The starting design is a nanobody that sits against a helical surface of its target, a DUF2624 family protein from Oceanobacillus.

Target sequence: MSVILKEIIKNKMKQLRKEELLYYSNQYGITLTETEAKHILKYIHENDFDIFSLQEIDKLHKKIAEITNHATANKAKNLFLQIITAYGLENYFQ

Starting nanobody: QVQLVESGGGLVQPGGSLRLSCAASGFTITINDVNWYRQVPGQGLEWVTSISHGGSTNYADSVKGRFTVSRDNPKSTVSLQMNSLKPEDTGVYYCMAYFPFLSELKHWGQGTQVTVSS

In silico complex, binder last:
């Protein structure tokens, strides 16, 4: 069960497209330009990113701040933490 | 762990009202879209209503004008106000929550019985 959950989430992240990132971020009050979304996705897809690594998440947070700004990066981090809590994923990190 | 719990079901006469509650335990429901379904005896699950994380609502034709769904994010609850109840509303009512990007990962409650009978 928990292994299946991790794999579903990892696959969704691998398959995330620019249009989806723009749509879902806007729905949750996070406004990105197309250029910003493209750069964020490039980082996620090129680095064999592990969304369940605390170190990788910290690096992603900093990268989003560089691409956008600290306010946007903090909103994204807050949404991420809410998703983690909503699905009980706290124990899967590291 | 993470779960949804429905409450507020019971026995009521035709024309009566009930208010169901769907409470999130172990998480807050703020980011979730929430749906109500009902299991009518001898039939499959029937979609009743939805409320998005942003508060937009939709209703099945059979309940429009009689049922109202609402959410209280600080309390991590979604409520279903059911008015002008009919015998055909009898069933087990389930709430279901999901995060739209992860729609395959649904949280279901265990259900609450609503019986509309003289």
């Amino acid at each position: 069960m928990s292994v299946i959950l991790k794999e579903i989430i990892k696959n969704k992240m691998k398959q995330l497209r620019k249009e989806e990132l723009l749509y879902y971020s806007n729905q949750y009050g996070i406004t990105l330009t197309e250029t910003e979304a493209k750069h964020i996705l490039k980082y996620i897809h090129e680095n064999d990113f592990d969304i369940f690594s605390l170190q990788e998440i910290d690096k992603l947070h900093k990268k989003i701040a560089e691409i956008t700004n600290h306010a946007t990066a903090n909103k994204a981090k807050n949404l991420f933490l809410q998703i983690i809590t909503a699905y009980g994923l706290e124990n899967y990190f590291q | 762990q993470v779960q949804l719990v429905e409450s507020g079901g019971g026995l009521v006469q035709p024309g009566g009202s009930l208010r169901l509650s769907c409470a999130a335990s172990g998480f807050t429901i703020t980011i979730n879209d929430v749906n109500w379904y009902r299991q009518v005896p001898g039939q499959g699950l029937e979609w009743v209503t939805s409320i998005s994380h942003g508060g937009s609502t939709n209703y099945a034709d059979s309940v429009k004008g009689r049922f109202t769904v609402s959410r209280d994010n600080p309390k991590s609850t979604v409520s279903l106000q059911m008015n002008s109840l009919k015998p055909e509303d009898t069933g087990v009512y389930y709430c279901m929550a999901y995060f739209p990007f992860l729609s395959e990962l649904k949280h279901w409650g265990q259900g609450t019985q609503v019986t509309v009978s003289s």

Every structure and outcome here is computed, with no experiment behind it. Residues are numbered sequentially along each chain, not by an antibody scheme.

The binder's CDR3 supplies much of the contact, laying F99, P100, F101, L102, L105 and H107 across a largely nonpolar surface that includes target I9, Y24 and Y87. Binder I31 in CDR1 and H53 in CDR2 meet target Y28, while binder V2 and F27 rest on target A86. Each variant makes swaps in the current lead, the best binder so far.

## Variant 1: F99N, F101A, E104N

Binder F99 lies against target Y28, I83 and Y87, and F101 against target K12, L16 and Y24, while E104 has no steady partner. Once F99N, F101A and E104N are introduced, the predicted interaction weakens sharply, and the binder has no reliable placement. Losing two aromatic rings probably removes too much nonpolar contact.

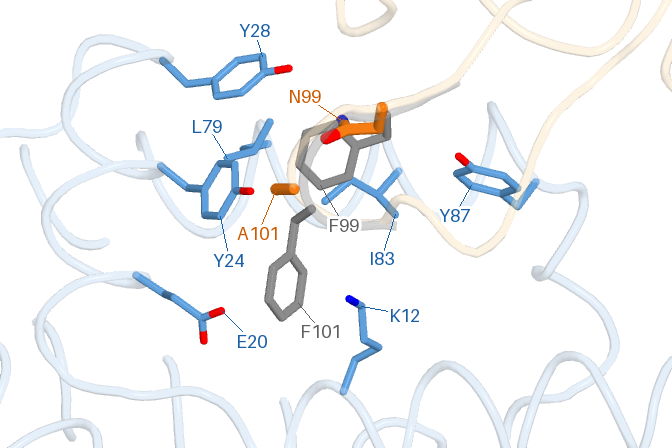
F99N and F101A overlaid on the starting pose near target Y24, Y28 and Y87, with old side chains gray, new ones orange and target residues blue. These views use one predicted model apiece and draw its polar contacts as dashes; only those that persist from model to model count as bonds in the text.

## Variant 2: T30S, I31M, L105P

Binder T30 grazes target Q82, I31 contacts target Y28, Q82 and I83, and L105 nestles among target L5, I8, I9 and Y87. Together, T30S, I31M and L105P badly impair predicted binding and leave the pose uncertain. Proline is a suspect, since it could disturb both L105's packing and its backbone hydrogen bond to target Y87.

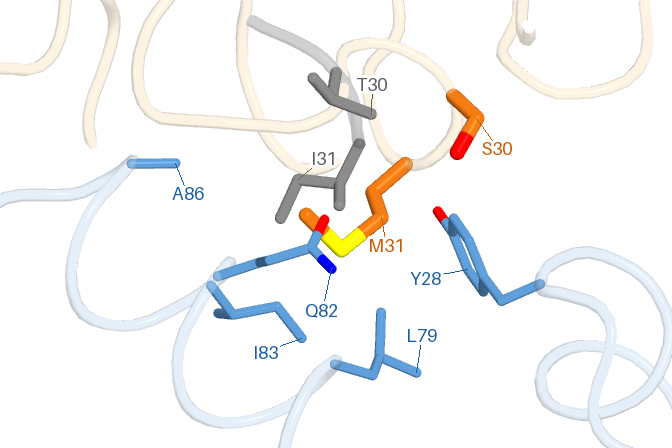
I31M and T30S beside target Y28, Q82 and I83.

## Variant 3: F27K, L105N

Binder F27 covers target T85 and A86, and L105 occupies the nonpolar patch beside target Y87. If F27K and L105N are made, binding is expected to be far poorer. No dependable pose emerges, plausibly because both swaps put water-loving groups where greasy ones sat.

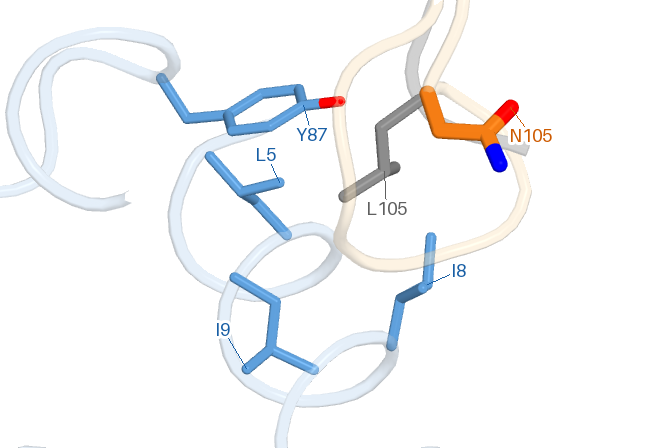
L105N overlaid on the starting pose near target L5, I8, I9 and Y87.

## Variant 4: F101L

Binder F101 touches target K12, L16 and Y24, with a backbone hydrogen bond to K12. F101L leaves predicted binding about as it is. Leucine keeps contact with target K12 and Y24 but loses L16 and the hydrogen bond, suggesting that neither is essential. The starting design remains the lead.

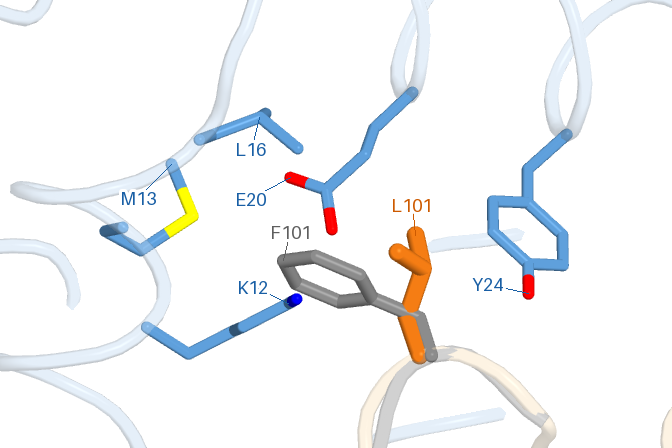
F101L beside target K12, L16 and Y24.

## Variant 5: I31F, L105A

Binder I31 sits between target Y28 and I83, and L105 reaches target L5, I8 and I9. With I31F and L105A in place, the modelled interaction weakens and the placement becomes unclear. The ring may crowd one site, or alanine may underfill the other.

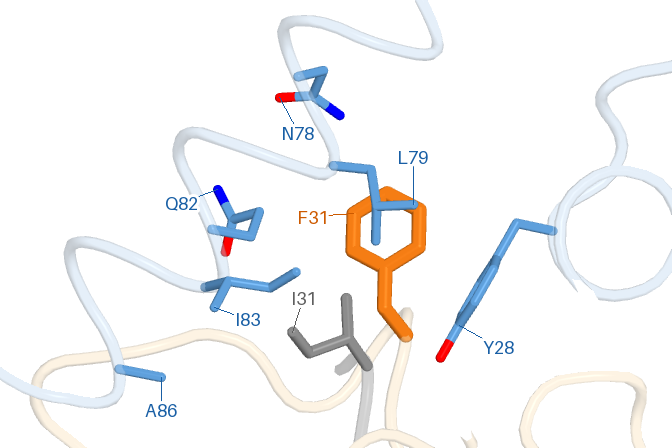
I31F among target Y28, L79, Q82 and I83.

## Variant 6: I31M, N32R

Binder I31 also makes a backbone hydrogen bond to target Y28, while N32 only brushes target A86. Pairing I31M with N32R impairs predicted binding. Methionine keeps the bond but trades target I83 for L79, and arginine adds little. Binder H53 and F99 lose their hydrogen bonds to target Y28 and Y87 respectively, so the swaps may unsettle neighbouring loops.

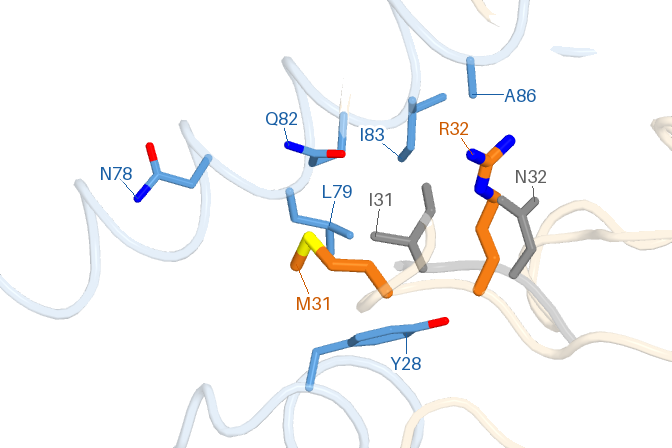
I31M and N32R near target Y28, L79 and A86.

## Variant 7: P100F, L102N

Binder P100 leans on target Y24, and L102 on target I9, K12 and Y87. With P100F and L102N, binding is expected to be much poorer. The pose is unresolved, though a looser loop and the loss of a nonpolar contact are both plausible causes.

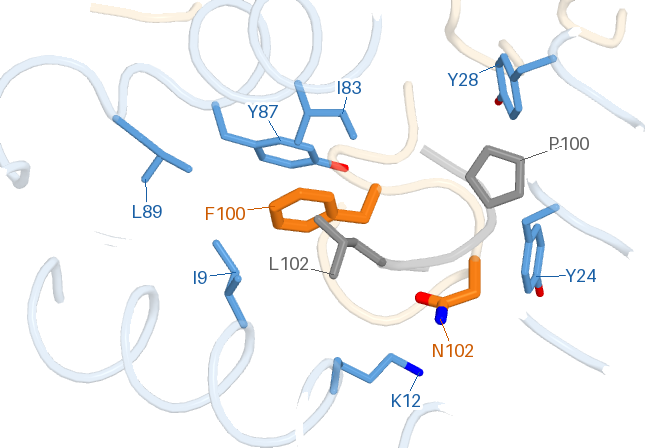
L102N and P100F overlaid on the starting pose near target I9, K12, Y24 and Y87.

## Variant 8: L105G

Binder L105 bridges target L5, I8 and I9 on one helix and Y87 on another. L105G alone greatly weakens predicted binding, and no trustworthy pose remains. This isolates the position: leucine probably serves as a hydrophobic anchor, while glycine offers no side chain and adds flexibility.

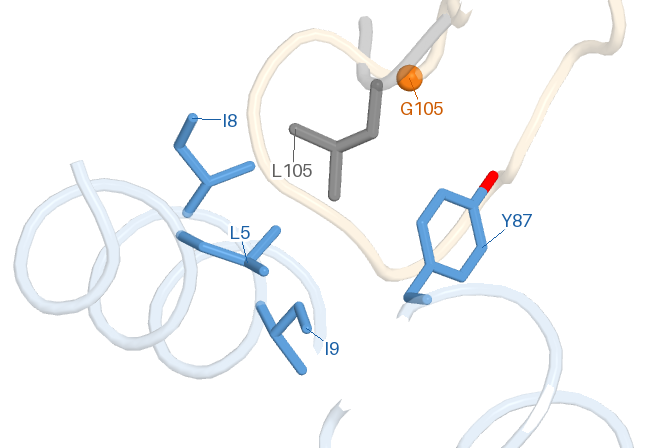
L105G overlaid on the starting pose beside target L5, I8, I9 and Y87.

## Variant 9: I31R, F101D, E104V

Binder I31 and F101 lie against target Y28 and Y24 respectively, while E104 makes no lasting contact. Once I31R, F101D and E104V are introduced, the computed interaction weakens severely, with no clear docking position. The cost of burying two new charges is a likely reason.

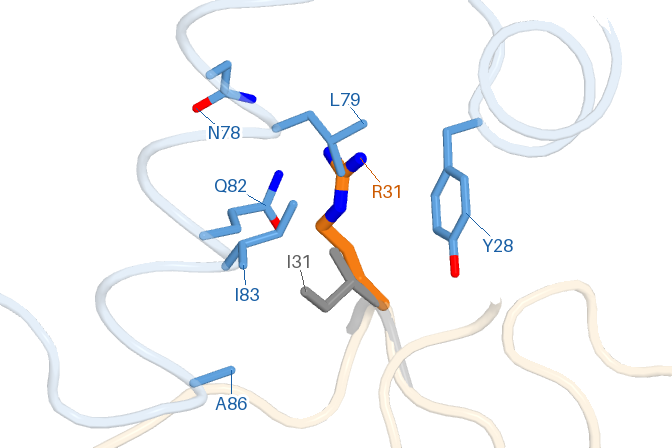
I31R overlaid on the starting pose near target Y28, Q82 and I83.

## Variant 10: F27R, L105R

Binder F27 rests on target T85 and A86, and L105 on the patch around target I8 and Y87. F27R with L105R heavily impairs predicted binding, and the binder cannot be placed with confidence. Arginine's charged tip probably suits these largely nonpolar sites poorly.

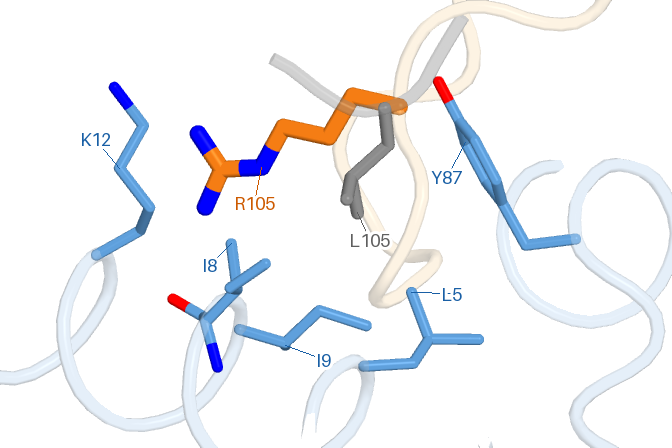
L105R overlaid on the starting pose near target L5, I8, I9 and Y87.

## Variant 11: F101P

Binder F101 spans target K12, L16 and Y24. If F101P is made, binding is predicted to be better, and this becomes the current lead. Proline contacts target Y24 and Y28 and gives up the hydrogen bond to K12, while binder P100 eases off target Y24. Since leucine here changed little, the gain may come from proline shaping and stiffening the loop.

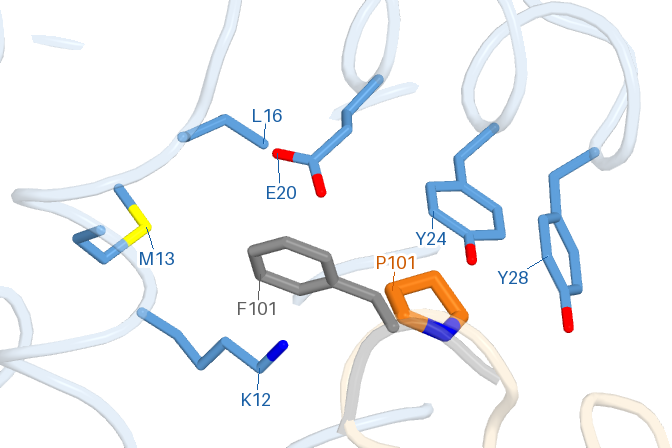
F101P near target K12, Y24 and Y28.

## Variant 12: N32L, H53F

In the new lead, binder N32 has no steady partner, while H53 touches target Y28 and hydrogen-bonds to the backbone of target Q27. N32L and H53F together strengthen predicted binding, and both carry forward. Leucine meets target A86, and phenylalanine lies against target Q27 and Y28. Binder I31 gains target L79, though binder L102 leaves target Y87. Added nonpolar contact seems to outweigh the lost hydrogen bond, but neither swap can claim sole credit.

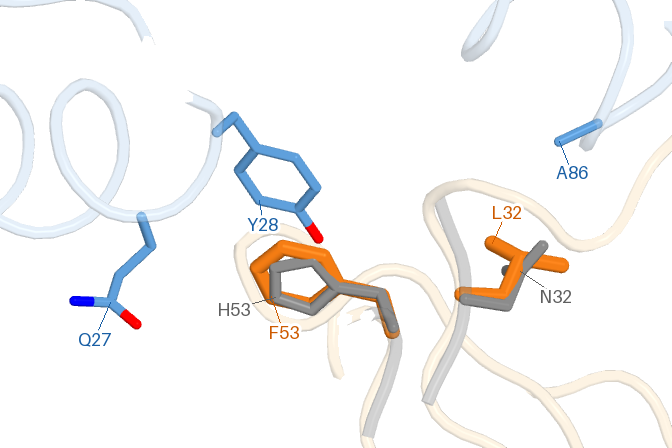
H53F and N32L beside target Q27, Y28 and A86.

## Variant 13: I29F, T30S, K106E

Binder T30 skims target Q82, and I29 and K106 have no consistent contacts. Once I29F, T30S and K106E go in, the predicted interaction weakens. Yet serine hydrogen-bonds to target Q82, and binder E104 gains a salt bridge to target K12. The contacts don't explain the loss.

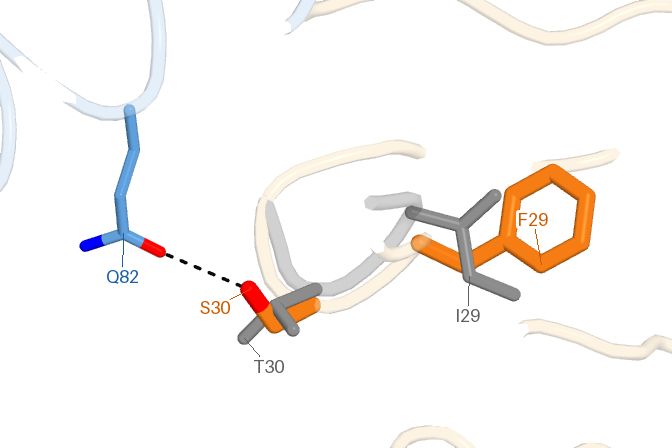
T30S and I29F with target Q82.

## Variant 14: I31V, L102F

Binder I31 now touches target Y28, L79, Q82 and I83, and L102 touches target K12. Combining I31V and L102F impairs modelled binding. The shorter valine loses target I83, while phenylalanine adds target I9 and I83, and the salt bridge from binder E104 appears again. Isoleucine may simply fill its site better, although the larger ring could also be responsible.

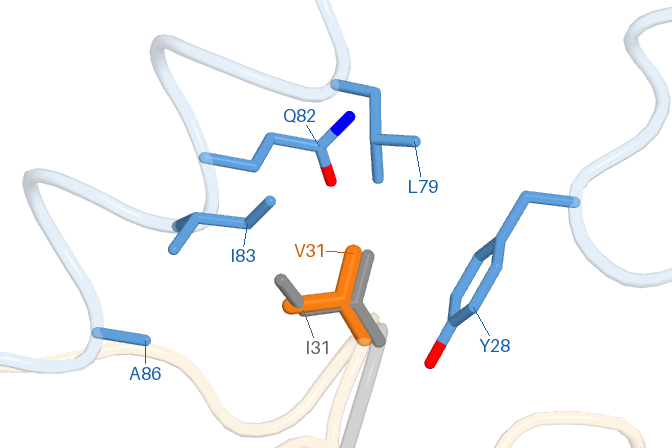
I31V among target Y28, L79, Q82 and I83.

## Variant 15: G54L, N58R, H107L

Binder H107 rests on target Y87 and hydrogen-bonds to the backbone of target A86, while G54 and N58 lack steady partners. With G54L, N58R and H107L, binding is expected to be better, and all three join the current lead. Binder L107 stays on target Y87 without the hydrogen bond, L54 just reaches target Q27, and R58 has no stable contact. Leucine may suit the tyrosine surface, but the swaps' effects cannot be separated.

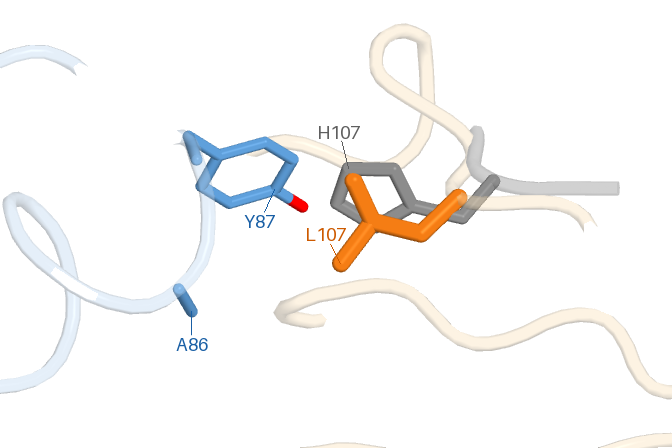
H107L beside target A86 and Y87.

## Variant 16: F53H, P101L, L107H

Binder F53 contacts target Q27 and Y28, P101 target Y24, and L107 target Y87. F53H, P101L and L107H weaken predicted binding. The histidines hydrogen-bond to target Y28 and the A86 backbone, and leucine spreads over target L16, E20 and Y24. Those additions apparently fail to repay the loss of proline's rigidity or of the two nonpolar side chains.

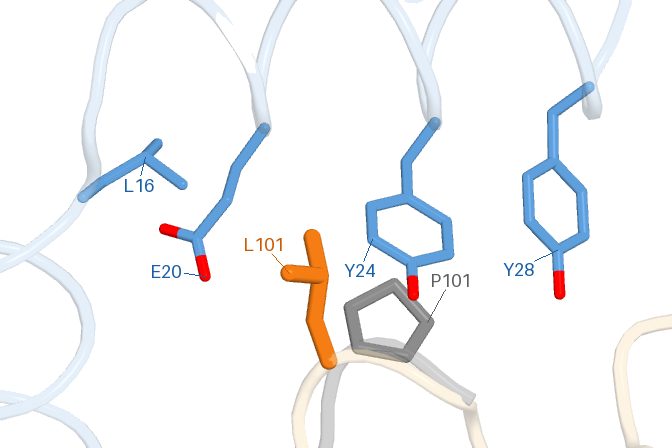
P101L near target L16, E20 and Y24.

## Variant 17: T30S, P100I, L105F

Binder T30 lightly touches target Q82, P100 grazes target Y24 and Y28, and L105 fills its site at target L5, I8, I9 and Y87. Once T30S, P100I and L105F are introduced, the computed interaction weakens. Serine bonds to target Q82 and isoleucine meets target Y24, but phenylalanine misses target I9. A poorer anchor fit or the lost proline could account for it.

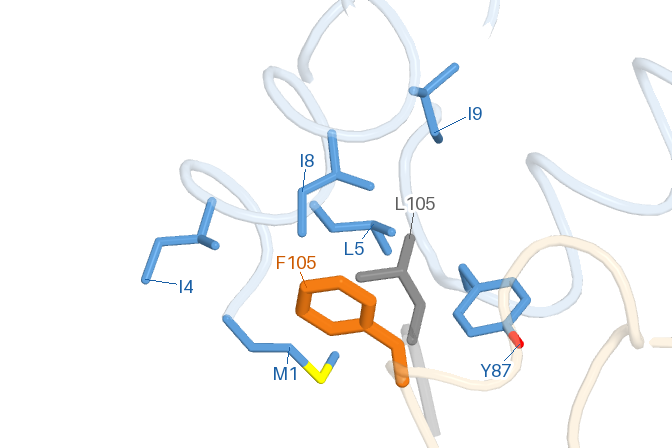
L105F among target L5, I8, I9 and Y87.

## Variant 18: F53Y, L105W

Binder F53 lies on target Q27 and Y28, and L105 on target L5, I8, I9 and Y87. F53Y with L105W strongly impairs predicted binding. Tyrosine keeps both contacts and adds a hydrogen bond to the target Q27 backbone, while tryptophan loses target I8. The broad, flat ring may fit leucine's site badly, though tyrosine could contribute too.

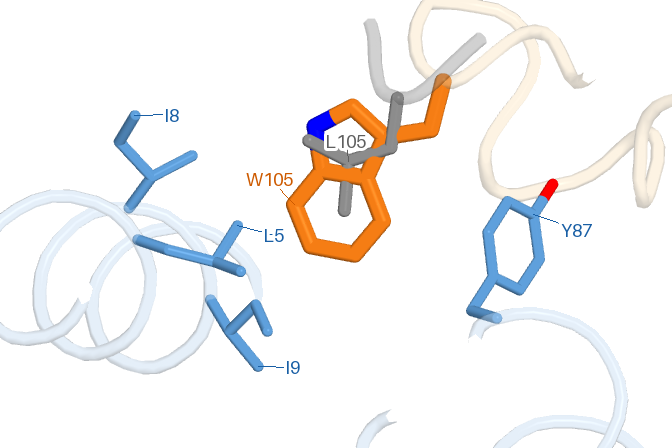
L105W among target L5, I8, I9 and Y87.

## Variant 19: T30F, Y98W, F99Y

Binder T30 and Y98 brush target Q82 and Y87 respectively, while F99 is surrounded by target Y28, L79, I83 and Y87. If T30F, Y98W and F99Y are made, binding is predicted to be far poorer. Binder F30 settles on target Q82, W98 remains peripheral, and Y99 loses target L79. A hydroxyl may be unwelcome in that nonpolar site, but the other added bulk could also matter.

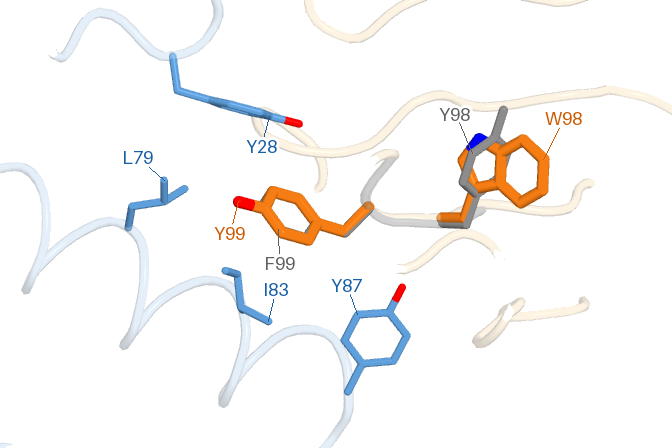
F99Y and Y98W near target Y28, L79, I83 and Y87.

## The best design and what the target wants

Variant 15 is the best overall, with far better predicted binding than the start. It carries N32L, H53F, G54L, N58R, F101P and H107L.

Final nanobody: QVQLVESGGGLVQPGGSLRLSCAASGFTITILDVNWYRQVPGQGLEWVTSISFLGSTRYADSVKGRFTVSRDNPKSTVSLQMNSLKPEDTGVYYCMAYFPPLSELKLWGQGTQVTVSS

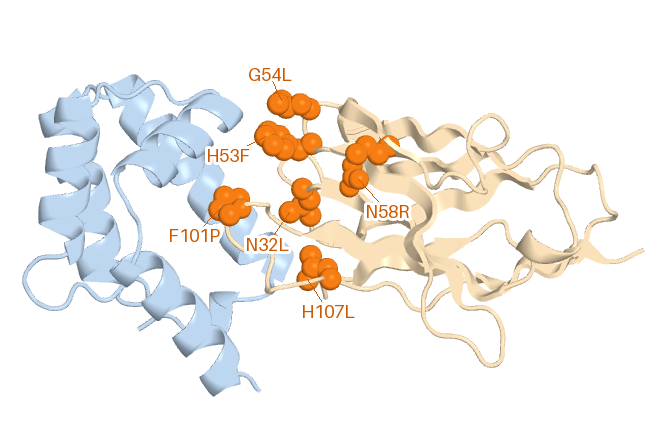
The final complex, with the target pale blue, the binder pale orange and side chains that differ from the start as orange spheres.

The predictions favor nonpolar side chains of well-matched shape. The clearest case is binder L105, against target L5, I8, I9 and Y87. Every variant that replaces it fares worse, although only glycine is tested alone. Binder I31 and F99 share target Y28, L79 and I83 and make backbone hydrogen bonds to target Y28 and Y87 respectively, while binder F27 covers target T85 and A86. Combined swaps favor keeping that isoleucine and both rings, along with binder P100 and L102.

Around this core, the predictions favor proline at binder position 101, next to target Y24. Phenylalanine at binder position 53 and leucines at 32 and 107 are supported as parts of successful combinations.

They disfavor charged or polar replacements in the core, and either trimming the leucine anchor or enlarging it to an aromatic. Extra polar contacts are a poor guide: the salt bridge from binder E104 to target K12 appears in the final design and in losing variants alike, and each improvement gives up a hydrogen bond.